# A nanobody against a BlaI/MecI/CopY family regulator

The target is a BlaI/MecI/CopY family transcriptional regulator from Gammaproteobacteria.

Target sequence: MSQGRRKGVLAGLTQREQQVLDILYQHGESTSTEVQQLLGNDLSNATVRTILRTLEAKGYVGHSGESSRYLYFPTKDRKLLAKKMFDKLVNTFFSGSTIDAVTTFIDQDSDRIEQAEMERLVSLIEQSKQRSKE

Starting nanobody, numbered sequentially along the chain: QVQLVESGGGLVQAGGSLRLSCAASRSGFRIYIMGWYRQAPGKQRELVADISYRGRTNYADSVKGRFTIARDNAKNTAYLQMNSLKPEDTAVYYCNAKAAYDGLVELWGQGTQVTVSS

This is the structural model for those sequences.
């Protein structure tokens, strides 16, 4: 049964926690004051610091610097997180078939894929086939 | 496995300059903080300078105005320009990086000797 708050995209994060994490990915390392400003000053600085420390405890955020002016930053690579989200989508909607998912998106989006990006995709597929044969 | 590749140390006379470099051996991930610590014989390792991905710098008081840290984010490389060197700057300089992967990864270089004579 839902607890009344929507879960963020990543399991175990509230929507506010996900929003703060997204700011760190998009803006880069930030002080609590910068995060507060980027949220439109809707939350107090103390509330923003609490969210940042919760994200730290959950393993998504780290900090550097002196305690009065920490710089907060994500500790998980954005591509790695994107892959985890993609894997969840594949499992949910494509029965775990990455090929079905990729084929579906390529088939639907083929007119929007630039030639250089298509050539890169073909190269990655060839590299993967070589590793399979080992 | 990401490694930090250091270069640029050596022996120099007081008043001279050296430039240290530190590059991550692989790319494709973000290093949020890069910098140098130093350790002289009989002393504890201390922060010399660091720089964030967005270019924010911190310097130890003892090096302010003489040392400049910079980074090239495309190459995951940091540079420490050390001017007006003093015998007190003699130490092993260790590159440090705080990187995002699947959790915080803190990396240390092997260390580069800097010796400032007379």

All structures and binding outcomes here are computed, and none has been measured.

## The CDR1 and CDR2 loops

Trial 1 makes F29I/Y32H in CDR1 and is predicted to bind worse than its parent, the starting design. Binder Tyr32 rests against target Phe73 and Pro74. Histidine keeps the Phe73 contact but meets Pro74 through a hydrogen bond to its backbone, while binder Lys98 loses Phe73. Binder residue 29 only grazed the target, so reduced packing around Phe73 is the likelier cost.

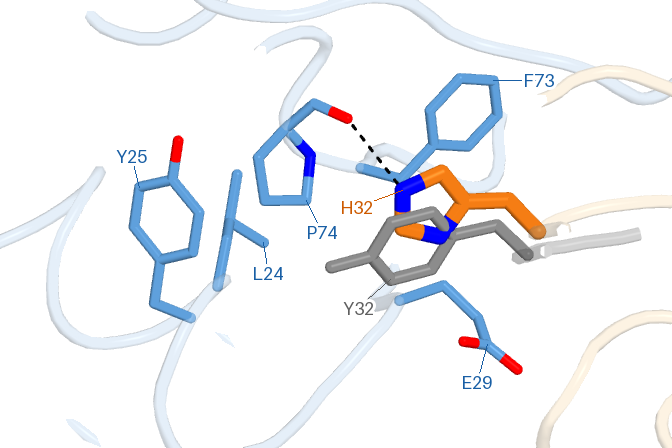
Y32H near target Phe73 and Pro74, with the old side chain gray, the new one orange and target residues blue. Each close-up shows one of several predicted models, with close polar atoms joined by dashes; some don't hold up in repeat predictions, and the text doesn't count them.

In trial 2, Y32N/Y53F/R54S is predicted to bind far worse. No reliable complex emerges. Shortening binder Arg54 would remove its salt bridge to target Glu34 and its side-chain hydrogen bonds around His27 and Glu29, while Tyr32 loses its ring. Their separate costs are unknown.

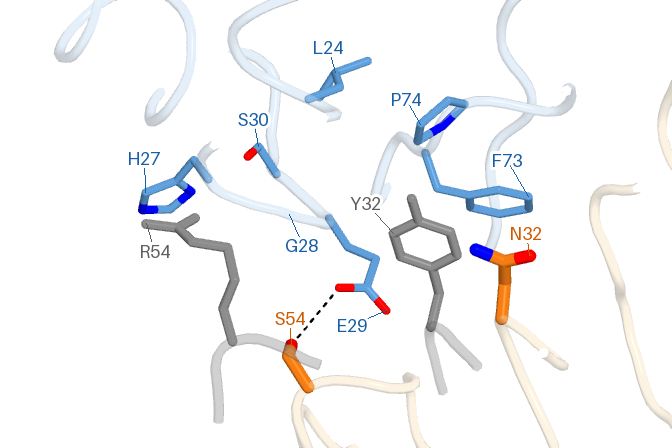
R54S and Y32N beside target His27, Glu29, Phe73 and Pro74.

Trial 3, I33Y/S52K/R56K, also gives far worse predicted binding. The model cannot place it with confidence. In the parent, binder Ile33 touches target Ser64 and Phe73, Ser52 hydrogen-bonds to Glu29, and Arg56 pairs with Glu34. Lysine is complementary in charge to these glutamates, but the larger residues at 33 and 52 may not fit.

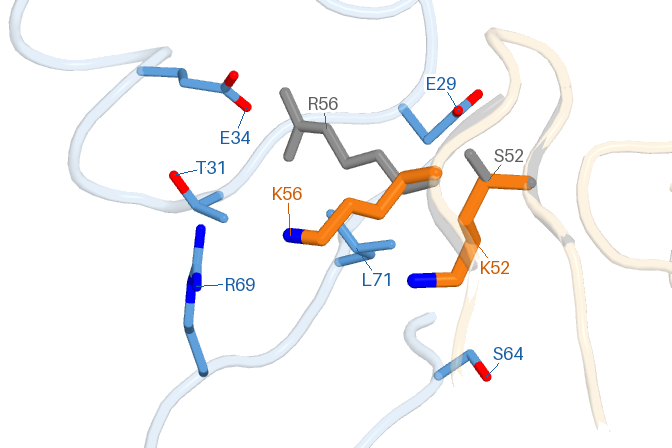
R56K and S52K laid onto the parent's pose, near target Glu29, Glu34 and Leu71.

## CDR3 and the flanking contacts

With D102E/L104H, trial 4 is predicted to bind worse. Binder Asp102 forms salt bridges to target Lys76 and Lys84, whereas glutamate, despite the same charge, only brushes Asp77. Histidine gives up the nonpolar contact of binder Leu104 with target Phe73, and a backbone bond to Asp77 also disappears.

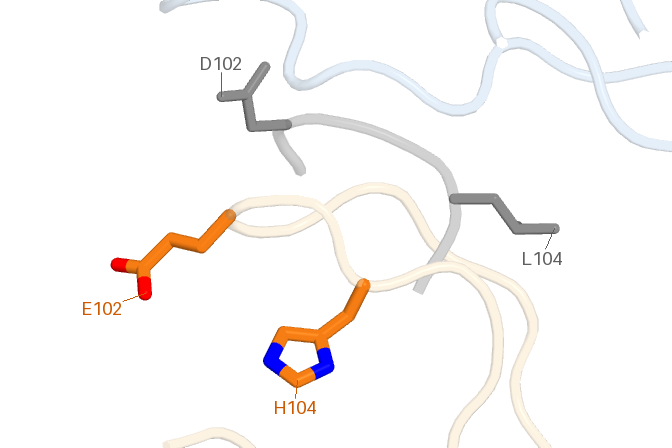
D102E and L104H, with the old binder laid onto the new pose and no target residue close enough to draw.

Trial 5 introduces R54Q/D102L, which is predicted to bind better and becomes the parent. Binder Gln54 forfeits the salt bridge to target Glu34 but still hydrogen-bonds to the backbone of His27 and Glu29. Binder Leu102 trades its predecessor's salt bridges for packing against target Leu80, Leu81 and Lys84, plus a bond from its backbone to Lys76. Covering this nonpolar helix surface may be worth more than exposed ion pairs, though neither edit is tested alone.

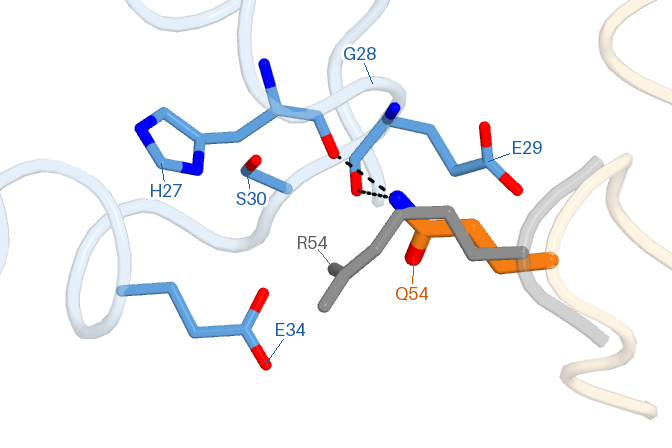
R54Q beside target His27, Glu29 and Glu34.

F29L/Y101G, in trial 6, is predicted to bind better and is carried forward. Binder residue 29 remains marginal to the interface. Gly101 loses the tyrosine's contact with target Leu80 but keeps the backbone bonds to Thr75 and Asp77. The contacts do not explain the gain; glycine may let the loop adopt its bound shape more easily.

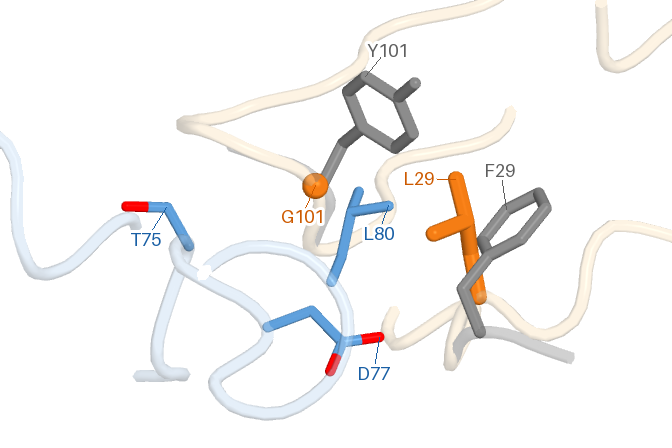
Y101G and F29L near target Thr75, Asp77 and Leu80.

Trial 7 combines Y32K/G101D/L104N, and the variant is predicted to bind far worse. It has no dependable bound arrangement. Both binder Tyr32 and Leu104 cover target Phe73, which their polar replacements probably do poorly. Binder Asp101 would also bring a like charge near target Asp77.

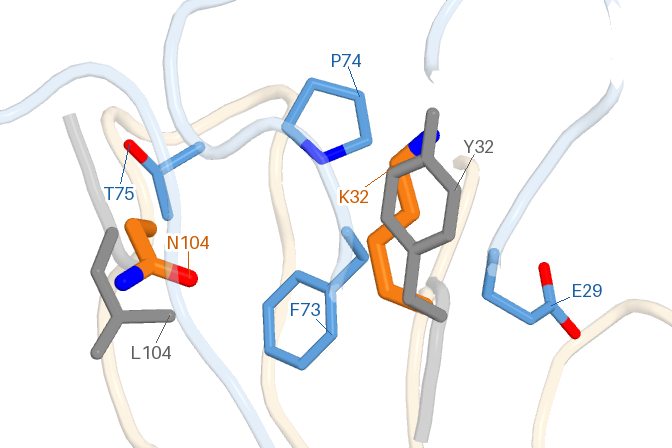
Y32K and L104N around target Glu29, Phe73, Pro74 and Thr75.

Far worse binding is also predicted for G101H/L102F/L104Q in trial 8. The binder shifts, and its residues 101 and 103 lose their backbone bonds to target Thr75. Binder Phe102 makes a backbone bond to Asp77 but leaves the leucine's helix contacts, and Gln104 finds no stable partner. Hydrophobicity at 102 seems insufficient without the appropriate shape and loop position.

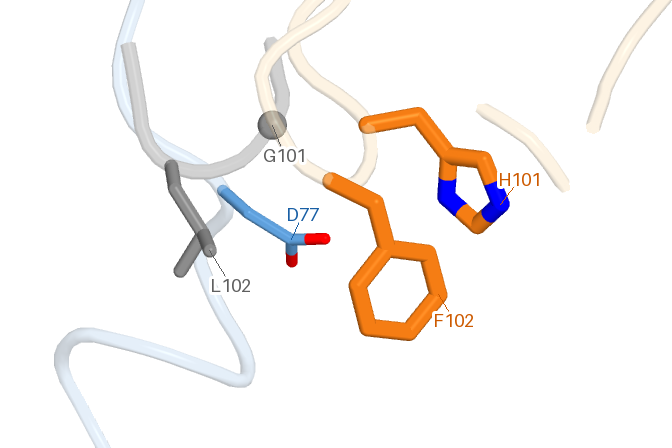
L102F and G101H near target Asp77, with the old binder laid onto the new pose.

## The CDR2 edge

Trial 9 makes Y53R/N58W/E106D, is predicted to bind better, and supplies the next parent. Binder Asn58 hardly reaches target Gly65, whereas the broad tryptophan ring lies against Glu66. Binder Ile33 gains target Leu71, and framework Leu47 gains Gly65. Arg53 keeps the backbone bond to target Glu29, and binder residue 106 stays out of steady contact. The wider footprint is a plausible cause, but no edit is isolated.

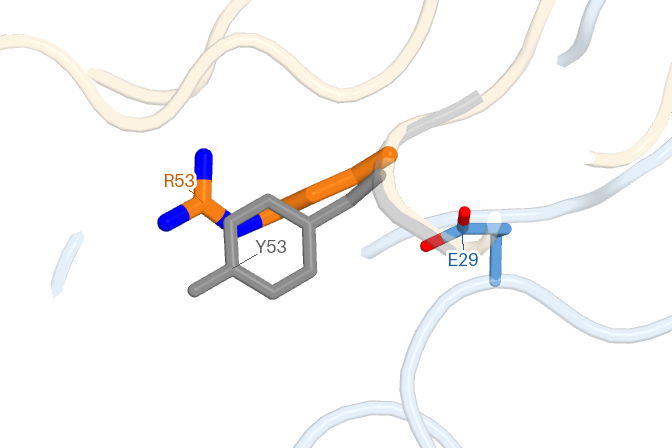
Y53R beside target Glu29.

## Around the target's strand and adjoining loops

In trial 10, Y32G/A100Y/L102P is predicted to bind far worse. Its placement is too uncertain to read contacts. Glycine strips away the binder's ring over target Phe73, tyrosine adds bulk where Ala100 meets Thr75 and Asp77, and proline restricts the backbone at 102. Any of these could disrupt the fit.

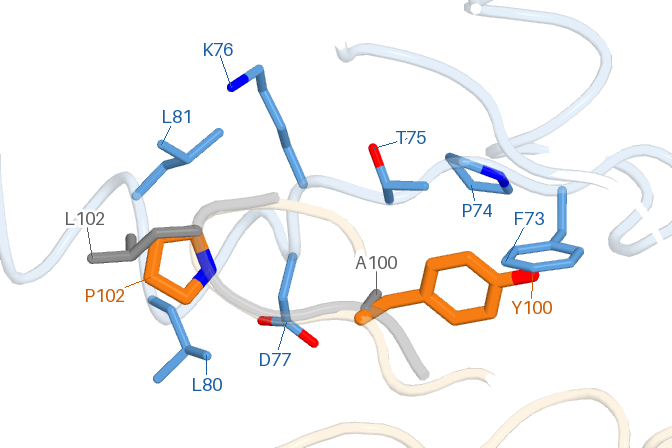
L102P and A100Y laid onto the parent's pose, near target Thr75, Lys76, Asp77 and Leu81.

Trial 11, I33Y/R56E, likewise has far worse predicted binding. No convincing complex is found. Binder Ile33 sits among target Ser64, Leu71 and Phe73, where tyrosine may be too large. Reversing the charge at binder position 56 would turn attraction to target Glu34 into repulsion.

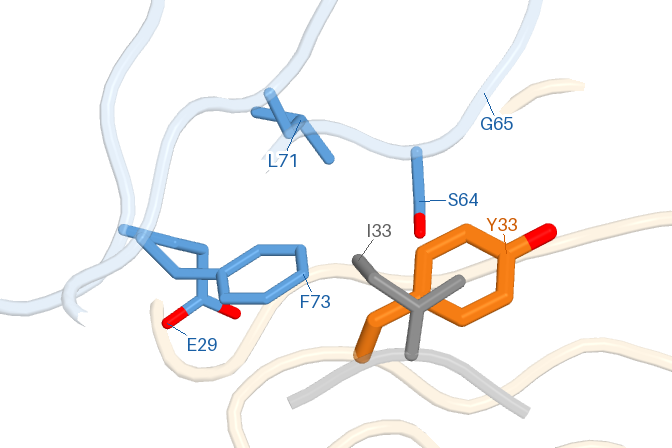
I33Y among target Ser64, Leu71 and Phe73.

The G103T/L104K variant of trial 12 is predicted to bind worse. Neither new residue holds the target, so the backbone bond to Thr75 and the leucine's packing both go. Binder Val105 takes up target Phe73 and Thr75, but residues 100 and 101 lose Asp77, suggesting that CDR3 has slipped.

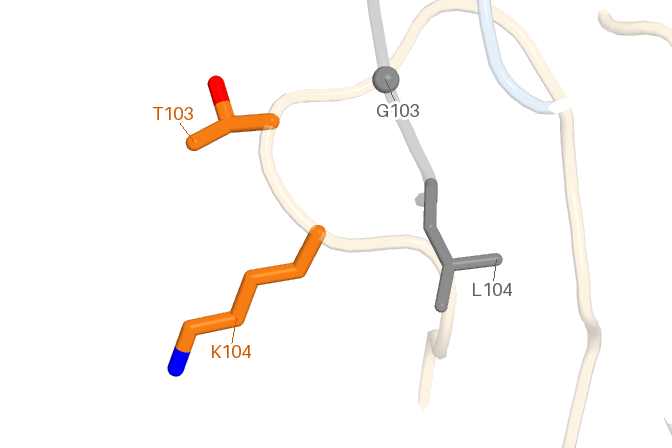
L104K and G103T, with the old binder laid onto the new pose and no target residue within drawing range.

For trial 13, D50Q/R56N, the prediction is far worse binding. Binder Gln50 gains a hydrogen bond to target Ser64, but the short, neutral Asn56 keeps neither the Glu34 salt bridge nor the Leu71 contact. The binder moves, and its distant Leu102 loses target Leu81 and Lys84. Arg56 may therefore help orient the whole interface.

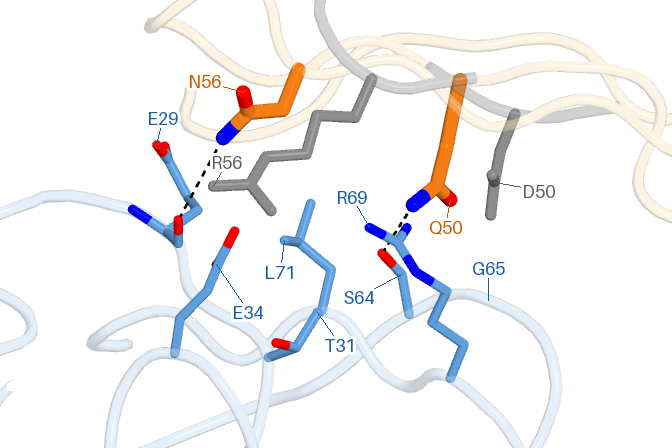
R56N and D50Q near target Glu34, Ser64 and Leu71.

Trial 14 pairs Y32L/A100P and is predicted to bind far worse. Binder Leu32 still reaches target Phe73 but not Glu29 or Pro74, suggesting that the tyrosine's breadth matters. Binder Pro100 adds contact with target Lys76, yet Gly103 loses its backbone bond to Thr75, perhaps because proline reshapes the loop.

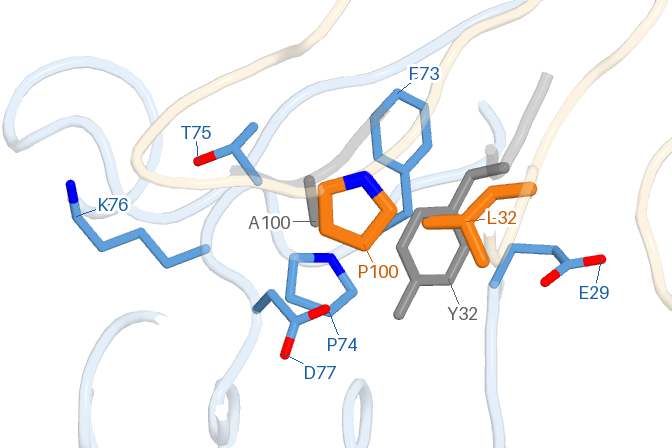
A100P and Y32L along target Glu29, Phe73, Pro74, Thr75 and Lys76.

Y32K/W58R/L104Y, in trial 15, is predicted to bind far worse. The model settles on no trustworthy arrangement. Binder Arg58 could in principle pair with target Glu66, but it replaces the tryptophan's broad surface, and both Tyr32 and Leu104 change over target Phe73 as well.

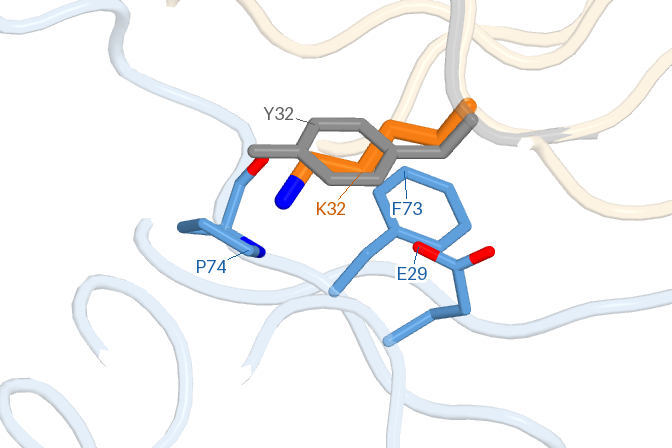
Y32K laid onto the parent's pose, near target Glu29, Phe73 and Pro74.

Trial 16 makes D50S/G103L/L104F, with far worse binding predicted. Binder Phe104 preserves the contacts with target Phe73 and Thr75, but Leu103 loses the glycine's backbone bond to Thr75. Ser50 has no lasting contact, and binder Ile33 and Leu47 let go of target Leu71 and Gly65. Keeping a nonpolar residue at 104 apparently cannot offset these losses.

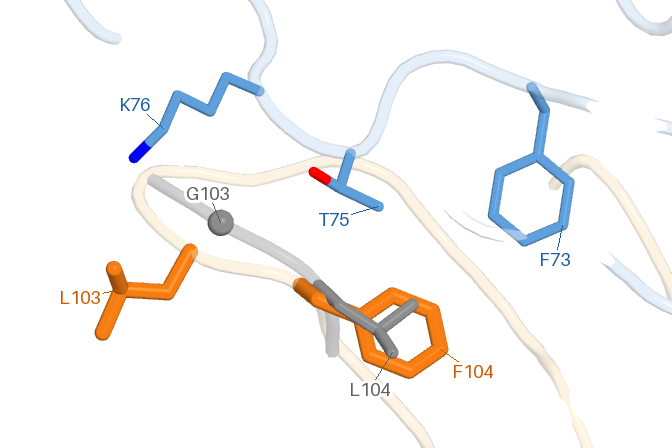
L104F and G103L near target Phe73, Thr75 and Lys76.

## The assembled interface

The best design comes from trial 9 and carries F29L/Y53R/R54Q/N58W/Y101G/D102L/E106D. It is predicted to bind far better than the start, with a confidently modelled interface.

Its sequence: QVQLVESGGGLVQAGGSLRLSCAASRSGLRIYIMGWYRQAPGKQRELVADISRQGRTWYADSVKGRFTIARDNAKNTAYLQMNSLKPEDTAVYYCNAKAAGLGLVDLWGQGTQVTVSS

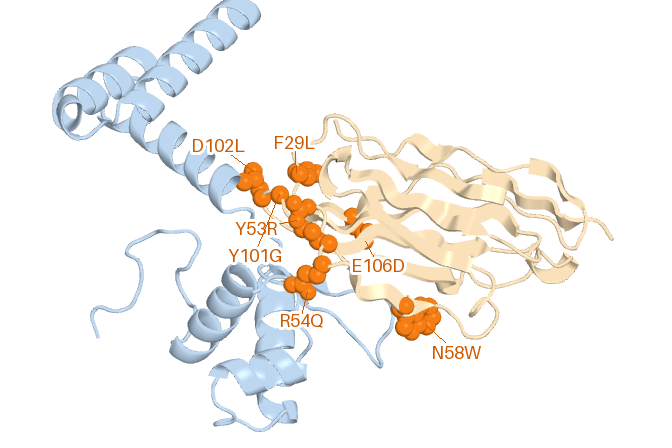
The whole final complex, with the target pale blue, the binder pale orange and side chains that differ from the start as orange spheres.

The predictions favor covering target Phe73 with an aromatic Tyr32 and aliphatic Ile33 and Leu104 from the binder. In CDR3, they favor small residues, Ala100, Gly101 and Gly103, with the glycines bonding backbone to backbone along the target's Thr75–Asp77 loop. Between the glycines, a nonpolar Leu102 meets target Leu81 and Lys84.

In CDR2, the favored pattern is a small Ser52 and a neutral Gln54 hydrogen-bonding around target Glu29, a long, positive Arg56 reaching Glu34, and a broad Trp58 against Glu66.

The predictions argue against replacing binder Tyr32 or Arg56, enlarging Ile33 or the small CDR3 residues, placing proline at 100 or 102, and making position 104 polar. Because edits always came in groups, each of these preferences is an inference from combinations.